Scientist: A single glutamate stands out in this site, the only acidic side chain among lysines, histidines, leucines and an arginine. The target is the TubC N-terminal docking domain-containing protein from Azotobacter.
Target sequence: MNAFEIIRRAKDEGVTLTPKGNRLHLEAKHLPPPDLLAELKAHKALVIEILNAAKDHPRRNAWTVSMPGYRFTLIGPFMSRNQALAIARWRWGDADIVD
The binder is a 90-residue miniprotein, and this is the first working design.
Starting binder sequence: GKVSKLRVRLHMDWDDDVEFIEEVYRFLKELLKKFAEEVEVTLVADDGESPEEMIENLKEQLKEQLSDEDVEEIIEAFKEFIEEELRKRQ

Predicted complex (target, then binder):
Amino acid sequence: MNAFEIIRRAKDEGVTLTPKGNRLHLEAKHLPPPDLLAELKAHKALVIEILNAAKDHPRRNAWTVSMPGYRFTLIGPFMSRNQALAIARWRWGDADIVD
Amino acid sequence: GKVSKLRVRLHMDWDDDVEFIEEVYRFLKELLKKFAEEVEVTLVADDGESPEEMIENLKEQLKEQLSDEDVEEIIEAFKEFIEEELRKRQ
């Protein structure tokens, strides 16, 4: 099971995973399946990396575009920051994305 | 008598063996059922949790919800279980 599948299964099993720097915080109101706990433990570092990456670069359907002198909201399909930046710069060469 | 509901958070260390985590969780839940009609045990796994810290944390939570006599009975049984399980896994 890859780390993305492990995270999805954790959500499905009611397990809350929170990255705290280099630590993984787990909360569950029921005992998770033993194989899920084993997979999380075995892949802890990669799970932390994925969760931190998702926290830093979430997909959204709305992004704030900043240009010299003004800002506006770009509304479109669900996309990452890099995708939104590419679209914004295609239209406005000096655009940036403000989180 | 029994209280109607008892909620505790069980703090476990990621470095512990998965089987140990599960045995401790199951034991605690069954133990607390002797003192409450409904028992909710939330598993909290993180780094740096020692068995001594786990036991003290649990004691403080139970003191808010049960009599001093019941708390001491639970903690004595739980501590004894933890010590035995740790010995088995050396």
How does it meet that glutamate, and how is binding judged?

Colleague: The glutamate is Glu27, and the binder's Arg9 forms a salt bridge with it. Nearby, binder Trp14 packs among Leu24, Leu26, Leu40, Lys41 and Lys44. The binder's first helix covers Leu31, Pro34 and Leu37, while its second strand pairs with the target strand around Leu26. All of this is modelled: structures and binding verdicts alike come from a prediction model's view of the interface, not from the bench.

Scientist: Take the first mutant: leucine in place of Val18 on helix 1, tryptophan in place of Asp46 on strand 2, and tyrosine in place of Asp47 in the loop after it. Is it better, worse, or the same as the working design for binding the target?

Colleague: Worse, by a wide margin in the prediction. Asp46 had a salt bridge with Arg23 and a hydrogen bond to His25; Trp46 only packs, on Lys20, Arg23, Leu24 and His25. Asp47 had a salt bridge with Lys44, and Tyr47 finds no steady contact. Leu18 still covers Leu37 and Ala38. The likely problem is the loss of negative charge beside basic residues. The working design stays as it was.

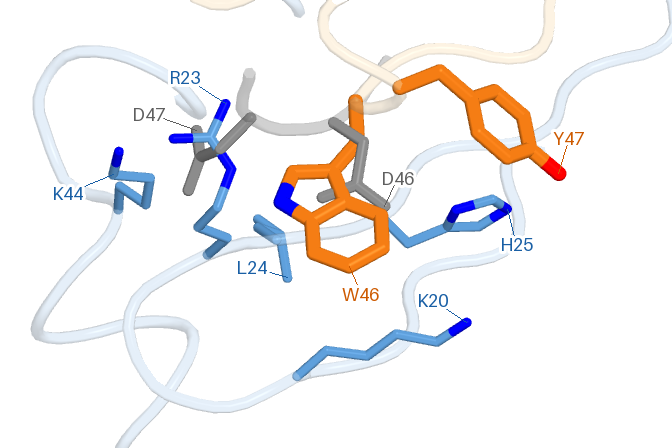
Tryptophan in place of Asp46 and tyrosine in place of Asp47, near target Lys20, Arg23, Leu24, His25 and Lys44; old side chains are gray, new ones orange, target residues blue. Each close-up shows one of several predicted models, with close polar atoms joined by dashes; the discussion ignores those that don't recur across predictions.

Scientist: Next, leucine in place of Arg26 on helix 1, and asparagine in place of Glu40 at the start of strand 2. Rate the pair as positive, negative, or null for affinity.

Colleague: Negative, and strongly so, most likely. Arg26 lies along target Leu31, and Leu26 loses that contact. Glu40 only grazes Lys29, and Asn40 doesn't reach it. Leu43 also lets go of Leu37. These are modest losses for so large a predicted drop, so the contacts don't fully explain it. Neither replacement is kept.

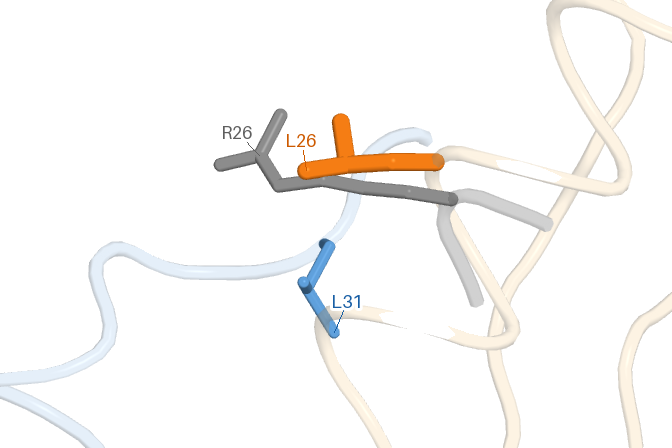
Leucine in place of Arg26, with target Leu31.

Scientist: Now phenylalanine in place of Glu22, arginine in place of Tyr25 and serine in place of Glu40. Does this make a weaker binder?

Colleague: Yes, much weaker, by prediction. The model can't place this mutant reliably on the target, so there are no new contacts to read. Before, Glu22 packed against Leu31 and Pro34, and Tyr25 against His30 and Leu31. One plausible cause is the loss of Tyr25's aromatic surface, though three changes came together. The working design carries on unchanged.

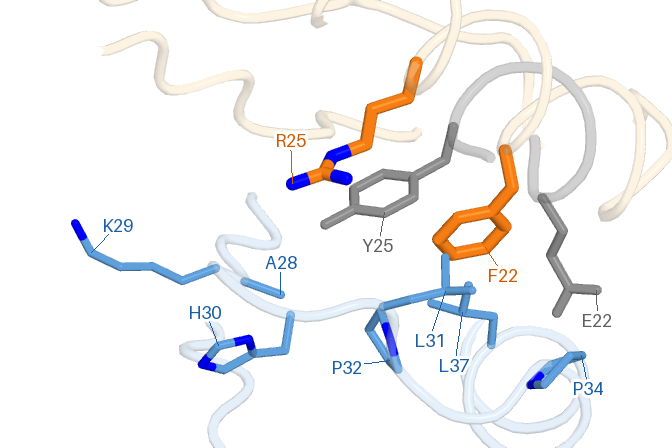
Phenylalanine in place of Glu22 and arginine in place of Tyr25, near target Ala28, Lys29, His30, Leu31, Pro32, Pro34 and Leu37.

Scientist: The same three positions again: lysine in place of Glu22, lysine in place of Tyr25, and arginine in place of Glu40. Does that turn the working design into a better or a worse binder?

Colleague: A much worse binder, as modelled. Again the pose is unreliable. Tyr25's aromatic ring is gone here too, and all three new side chains are positive on a surface that already holds Lys29 and His30. Charge repulsion may contribute, but the replacements can't be separated. All three are dropped.

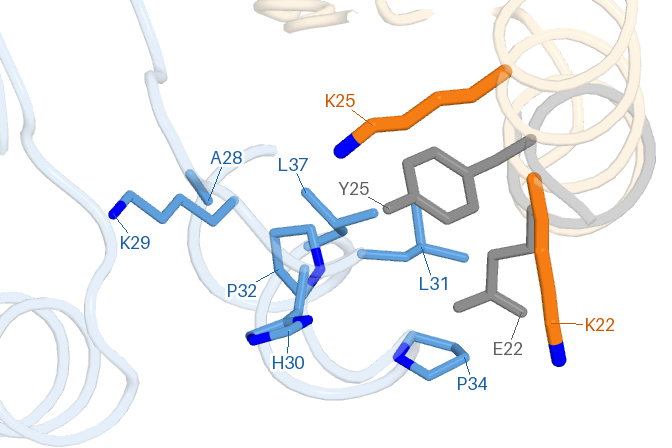
Lysine in place of Tyr25 and lysine in place of Glu22, near target Ala28, Lys29, His30, Leu31, Pro32, Pro34 and Leu37.

Scientist: Serine in place of Val18, and tyrosine in place of Ala45 in the middle of strand 2. Up, down, or flat: binding after both?

Colleague: Down, steeply, in the prediction. Val18 had packed on Leu37 and Ala38, and Ala45 on Leu26, with a backbone hydrogen bond to that same leucine. No trustworthy pose remains to show what replaces them. Serine is small and polar, probably a poor match for Leu37 and Ala38. The earlier residues stay.

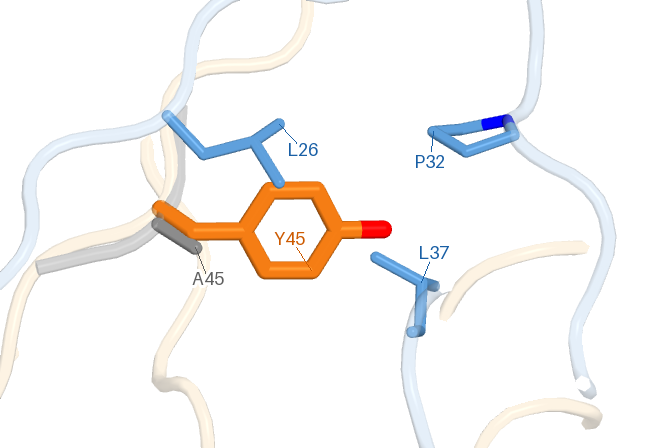
Tyrosine in place of Ala45, near target Leu26, Pro32 and Leu37.

Scientist: Methionine in place of Asp16 and asparagine in place of Asp17, both in the loop before helix 1, plus glutamine in place of Glu22. Is this mutant better, worse, or the same?

Colleague: Better, by prediction. Met16 keeps the backbone hydrogen bond to Lys41, and Asn17 still only brushes that lysine. Gln22 keeps its packing on Leu31 and Pro34, and its side chain adds a hydrogen bond to the backbone of Pro32. That new bond may help, but the three were not tested apart. All three carry forward into the new working design.

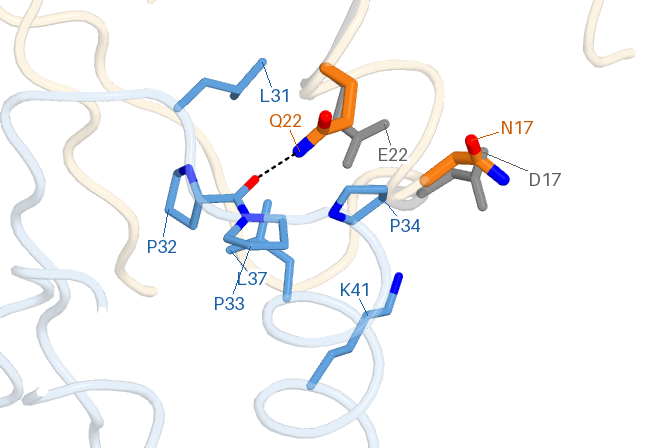
Glutamine in place of Glu22 and asparagine in place of Asp17, near target Leu31, Pro32, Pro33, Pro34, Leu37 and Lys41.

Scientist: On that design, tryptophan in place of Asp46 and tyrosine in place of Asp47 once more, this time with Val18 left alone. Positive, negative, or null for affinity?

Colleague: Negative, most likely, and again by a lot. Tyr47 now does touch Arg23 and hydrogen-bonds to Lys44, yet the pair still fails in the prediction, so the leucine at 18 wasn't needed for the drop. Trp46 packs broadly but can't replace the salt bridge to Arg23, and that missing charge is the likeliest reason. Both aspartates stay.

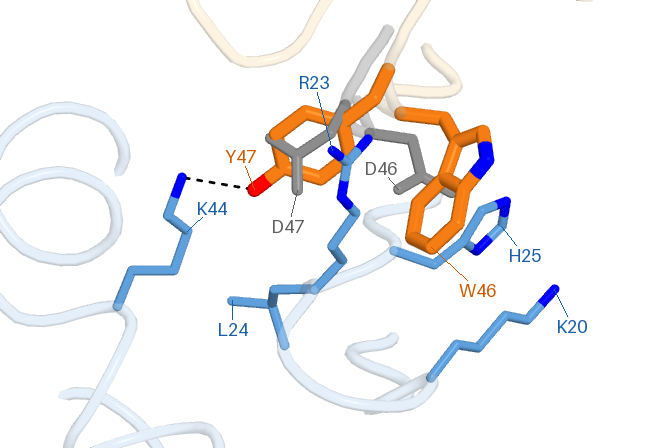
Tryptophan in place of Asp46 and tyrosine in place of Asp47 on the newer design, near target Lys20, Arg23, Leu24, His25 and Lys44.

Scientist: Methionine in place of Val18 and histidine in place of Ala45. Does this mutant bind more weakly?

Colleague: Yes, much more weakly, as predicted. Val18 had been packing on Pro34, Leu37 and Ala38, and Ala45 on Leu26; the mutant has no dependable pose. Histidine is polar, so it probably suits Leu26 less well than alanine does. Methionine's share is unknown. Neither is kept.

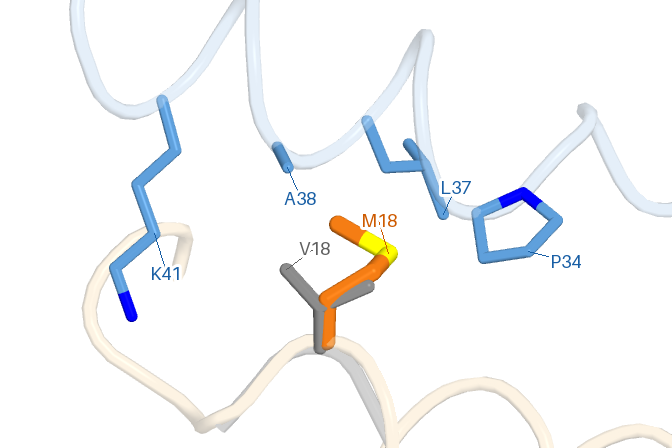
Methionine in place of Val18, laid onto the earlier design's pose, near target Pro34, Leu37, Ala38 and Lys41.

Scientist: Lysine in place of Arg9 on strand 1, with glutamate in place of Thr42 and phenylalanine in place of Leu43, both on strand 2. A better or a worse binder?

Colleague: Neither; it's expected to stay comparable. Lys9 only just touches Glu27, where Arg9 had a salt bridge. Glu42 packs on Lys29. Phe43 keeps Leu26, Pro32, Leu37 and the backbone pairing with Ala28, and adds Leu31. Meanwhile Gln22 loses its bond to Pro32. Gains and losses may simply offset. The working design is retained.

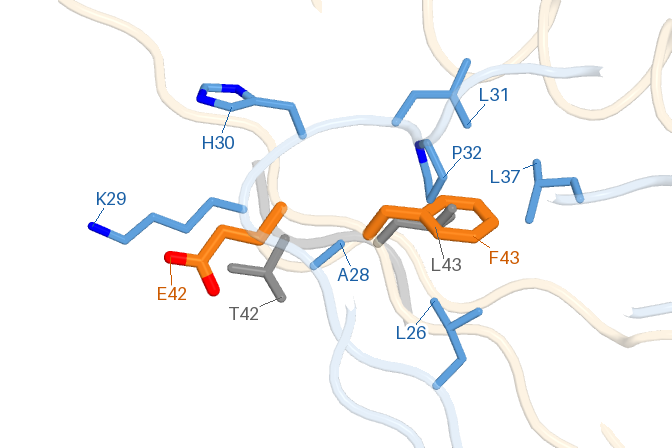
Phenylalanine in place of Leu43 and glutamate in place of Thr42, near target Leu26, Ala28, Lys29, His30, Leu31, Pro32 and Leu37.

Scientist: Three neighbors on strand 2: lysine in place of Leu43, phenylalanine in place of Val44, serine in place of Ala45. Up, down, or flat?

Colleague: Down, sharply, in the model, with no reliable pose. Leu43 had packed on Leu26, Pro32 and Leu37, Val44 on Glu27, and Ala45 on Leu26. A charged lysine is probably a poor stand-in for leucine in that greasy patch, though the other two may share the blame. The strand keeps its residues.

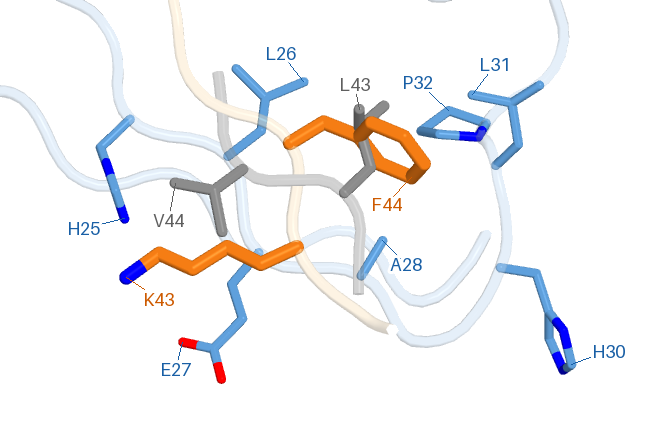
Lysine in place of Leu43 and phenylalanine in place of Val44, near target His25, Leu26, Glu27, Ala28, His30, Leu31 and Pro32.

Scientist: Alanine in place of Arg9, alanine in place of Gln22, and leucine in place of Glu40. Better, worse, or the same?

Colleague: Worse, by a large predicted margin. Ala9 loses Glu27 altogether. Ala22 keeps Leu31 but gives up Pro34 and the bond to Pro32's backbone. Leu40 does gain packing on Lys29. Alanine has no charge to offer Glu27, which may be a large part of it, but the three remain entangled. None is adopted.

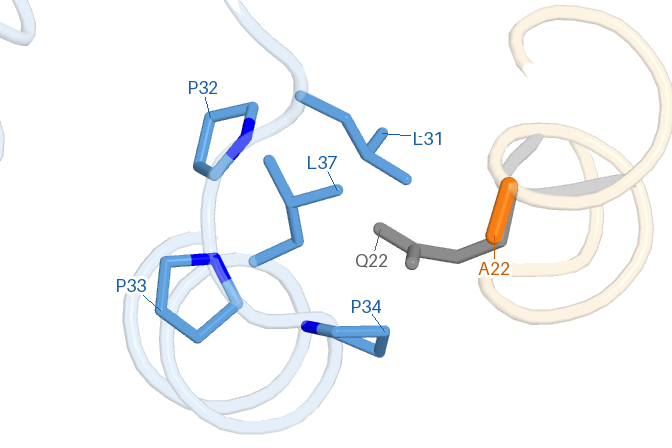
Alanine in place of Gln22, near target Leu31, Pro32, Pro33, Pro34 and Leu37.

Scientist: Aspartate in place of Arg26, and leucine in place of Ala45. How would you rate that for affinity?

Colleague: Null, most likely. Asp26 barely meets Leu31, so losing Arg26's packing needn't be costly, at least in this pairing. Leu45 keeps both the packing on Leu26 and the backbone bond to it, plausibly because it is nonpolar like alanine. With no predicted gain, the working design stands.

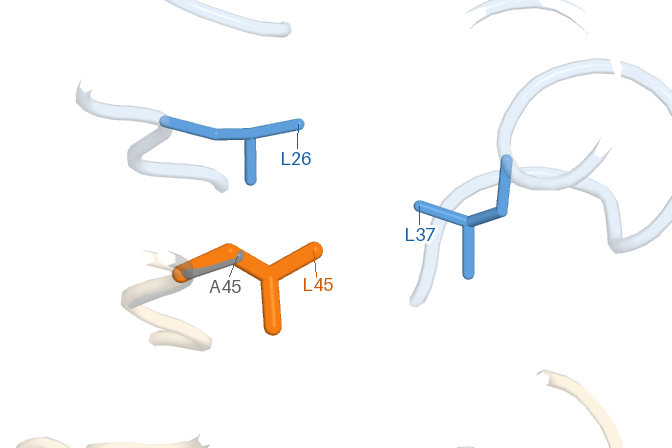
Leucine in place of Ala45, near target Leu26 and Leu37.

Scientist: Leucine in place of Ile21 on helix 1, and asparagine in place of Asp46. A weaker binder?

Colleague: Yes, far weaker, by prediction. Asn46 still packs on His25 and hydrogen-bonds to it, but the salt bridge with Arg23 is gone. Ile21 had only grazed Leu37, and Leu21 misses it. Asparagine is close to aspartate in size but neutral, so charge is again the likely issue. Asp46 and Ile21 stay.

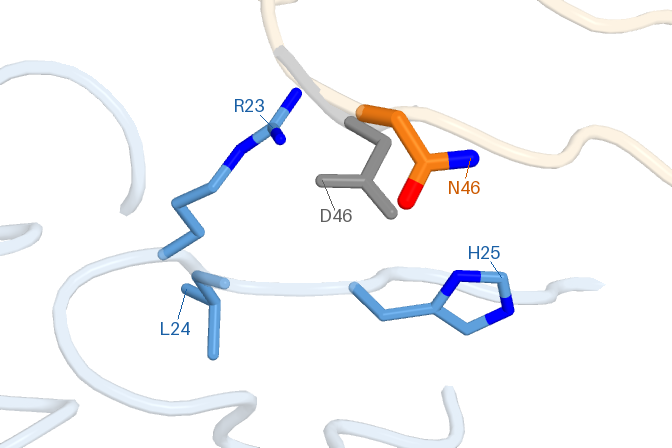
Asparagine in place of Asp46, near target Arg23, Leu24 and His25.

Scientist: Lysine in place of Arg9, proline in place of Met16, and proline in place of Glu40. Does that give a better or a worse binder?

Colleague: A much worse binder, as modelled. Yet Lys9 keeps a salt bridge with Glu27, and Pro16 keeps the backbone bond to Lys41. Pro40 loses its light touch on Lys29, Gln22 its bond to Pro32, and Leu43 its packing on Leu37. Those contacts don't account for so large a drop. Nothing is carried over.

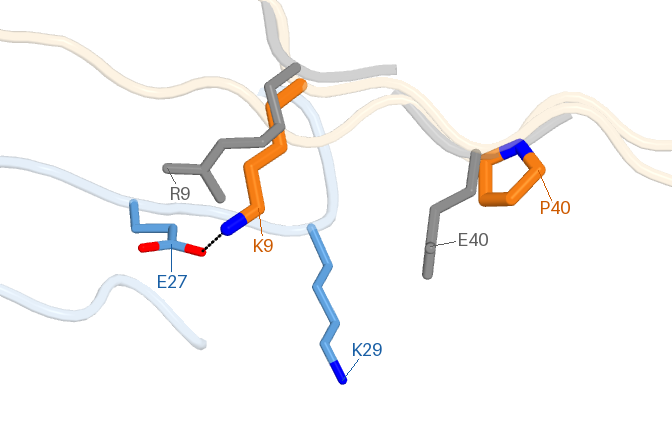
Lysine in place of Arg9 and proline in place of Glu40, near target Glu27 and Lys29.

Scientist: Isoleucine in place of Val44 and valine in place of Ala45, side by side on strand 2. Up, down, or flat?

Colleague: Up, in the prediction. Ile44 packs on His25 as well as Glu27, where Val44 reached only Glu27. Val45 keeps the packing and backbone bond at Leu26. Thr42 now packs on Glu27, while Leu43 gives up Leu37. Slightly larger nonpolar side chains may cover the target strand better, but the credit is shared. Both join the working design.

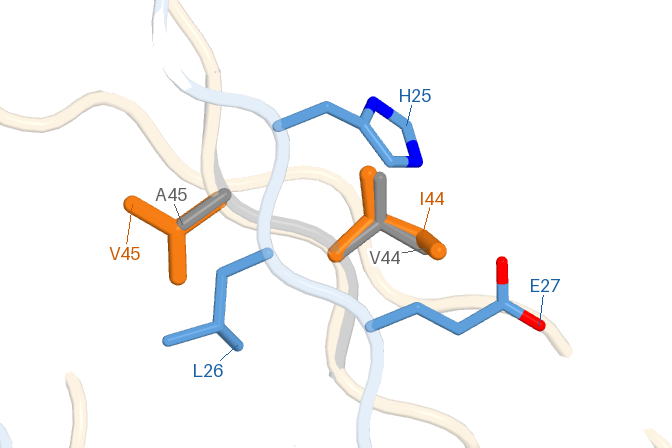
Valine in place of Ala45 and isoleucine in place of Val44, near target His25, Leu26 and Glu27.

Scientist: Glycine in place of Ala36, in a loop, and arginine in place of Glu56 on helix 2. Better, worse, or the same?

Colleague: The same, as far as the model can tell. Neither position touches the target before or after, which fits the flat result. The working design is left alone.

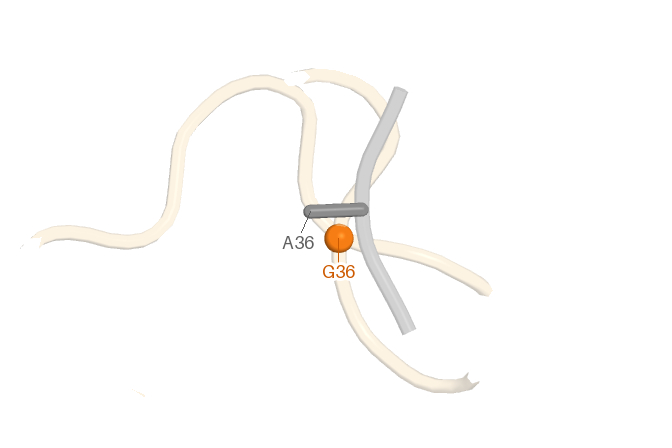
Glycine in place of Ala36, with no target residue close enough to be drawn.

Scientist: So which design comes out on top?

Colleague: The one with Met16, Asn17, Gln22, Ile44 and Val45, predicted to bind better than the start.
Final binder sequence: GKVSKLRVRLHMDWDMNVEFIQEVYRFLKELLKKFAEEVEVTLIVDDGESPEEMIENLKEQLKEQLSDEDVEEIIEAFKEFIEEELRKRQ

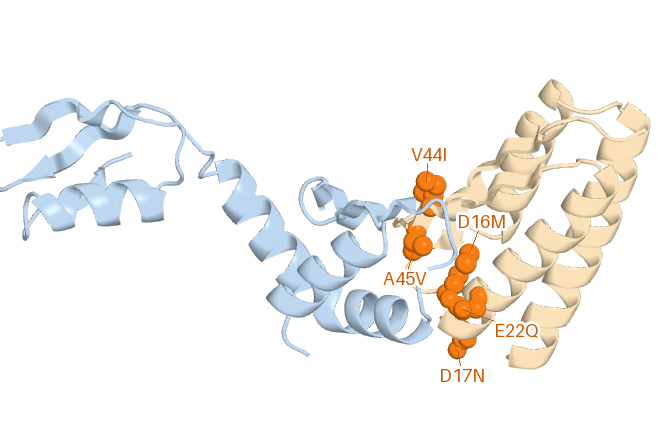
The whole final complex, target pale blue and binder pale orange, with the side chains that differ from the start as orange spheres.

Scientist: What does this target want from a binder, then?

Colleague: The predictions favor matching its charges first. Keep aspartate at 46 for Arg23 and His25: both tryptophan and asparagine there came with large losses. Asp47, facing Arg23 and Lys44, looks worth keeping, though it was only changed alongside 46. Opposite Glu27, position 9 wants a positive side chain; lysine gave mixed results, and alanine came with a steep drop.

Along strand 2, stay nonpolar. Leucine or phenylalanine serves at 43, isoleucine looks good at 44, and 45 accepts alanine, leucine or valine, while mutants with tyrosine, histidine or serine there fared badly. On helix 1, keep Val18 and Tyr25, since every mutant that changed either did poorly, always with other changes alongside. Glutamine suits 22, though its bond to Pro32 can be lost without a predicted penalty. Leave Glu40 alone too: five different replacements all sat in failing mutants, for reasons the contacts don't show. Trp14 looks central, but it was never varied, so its importance is only inferred.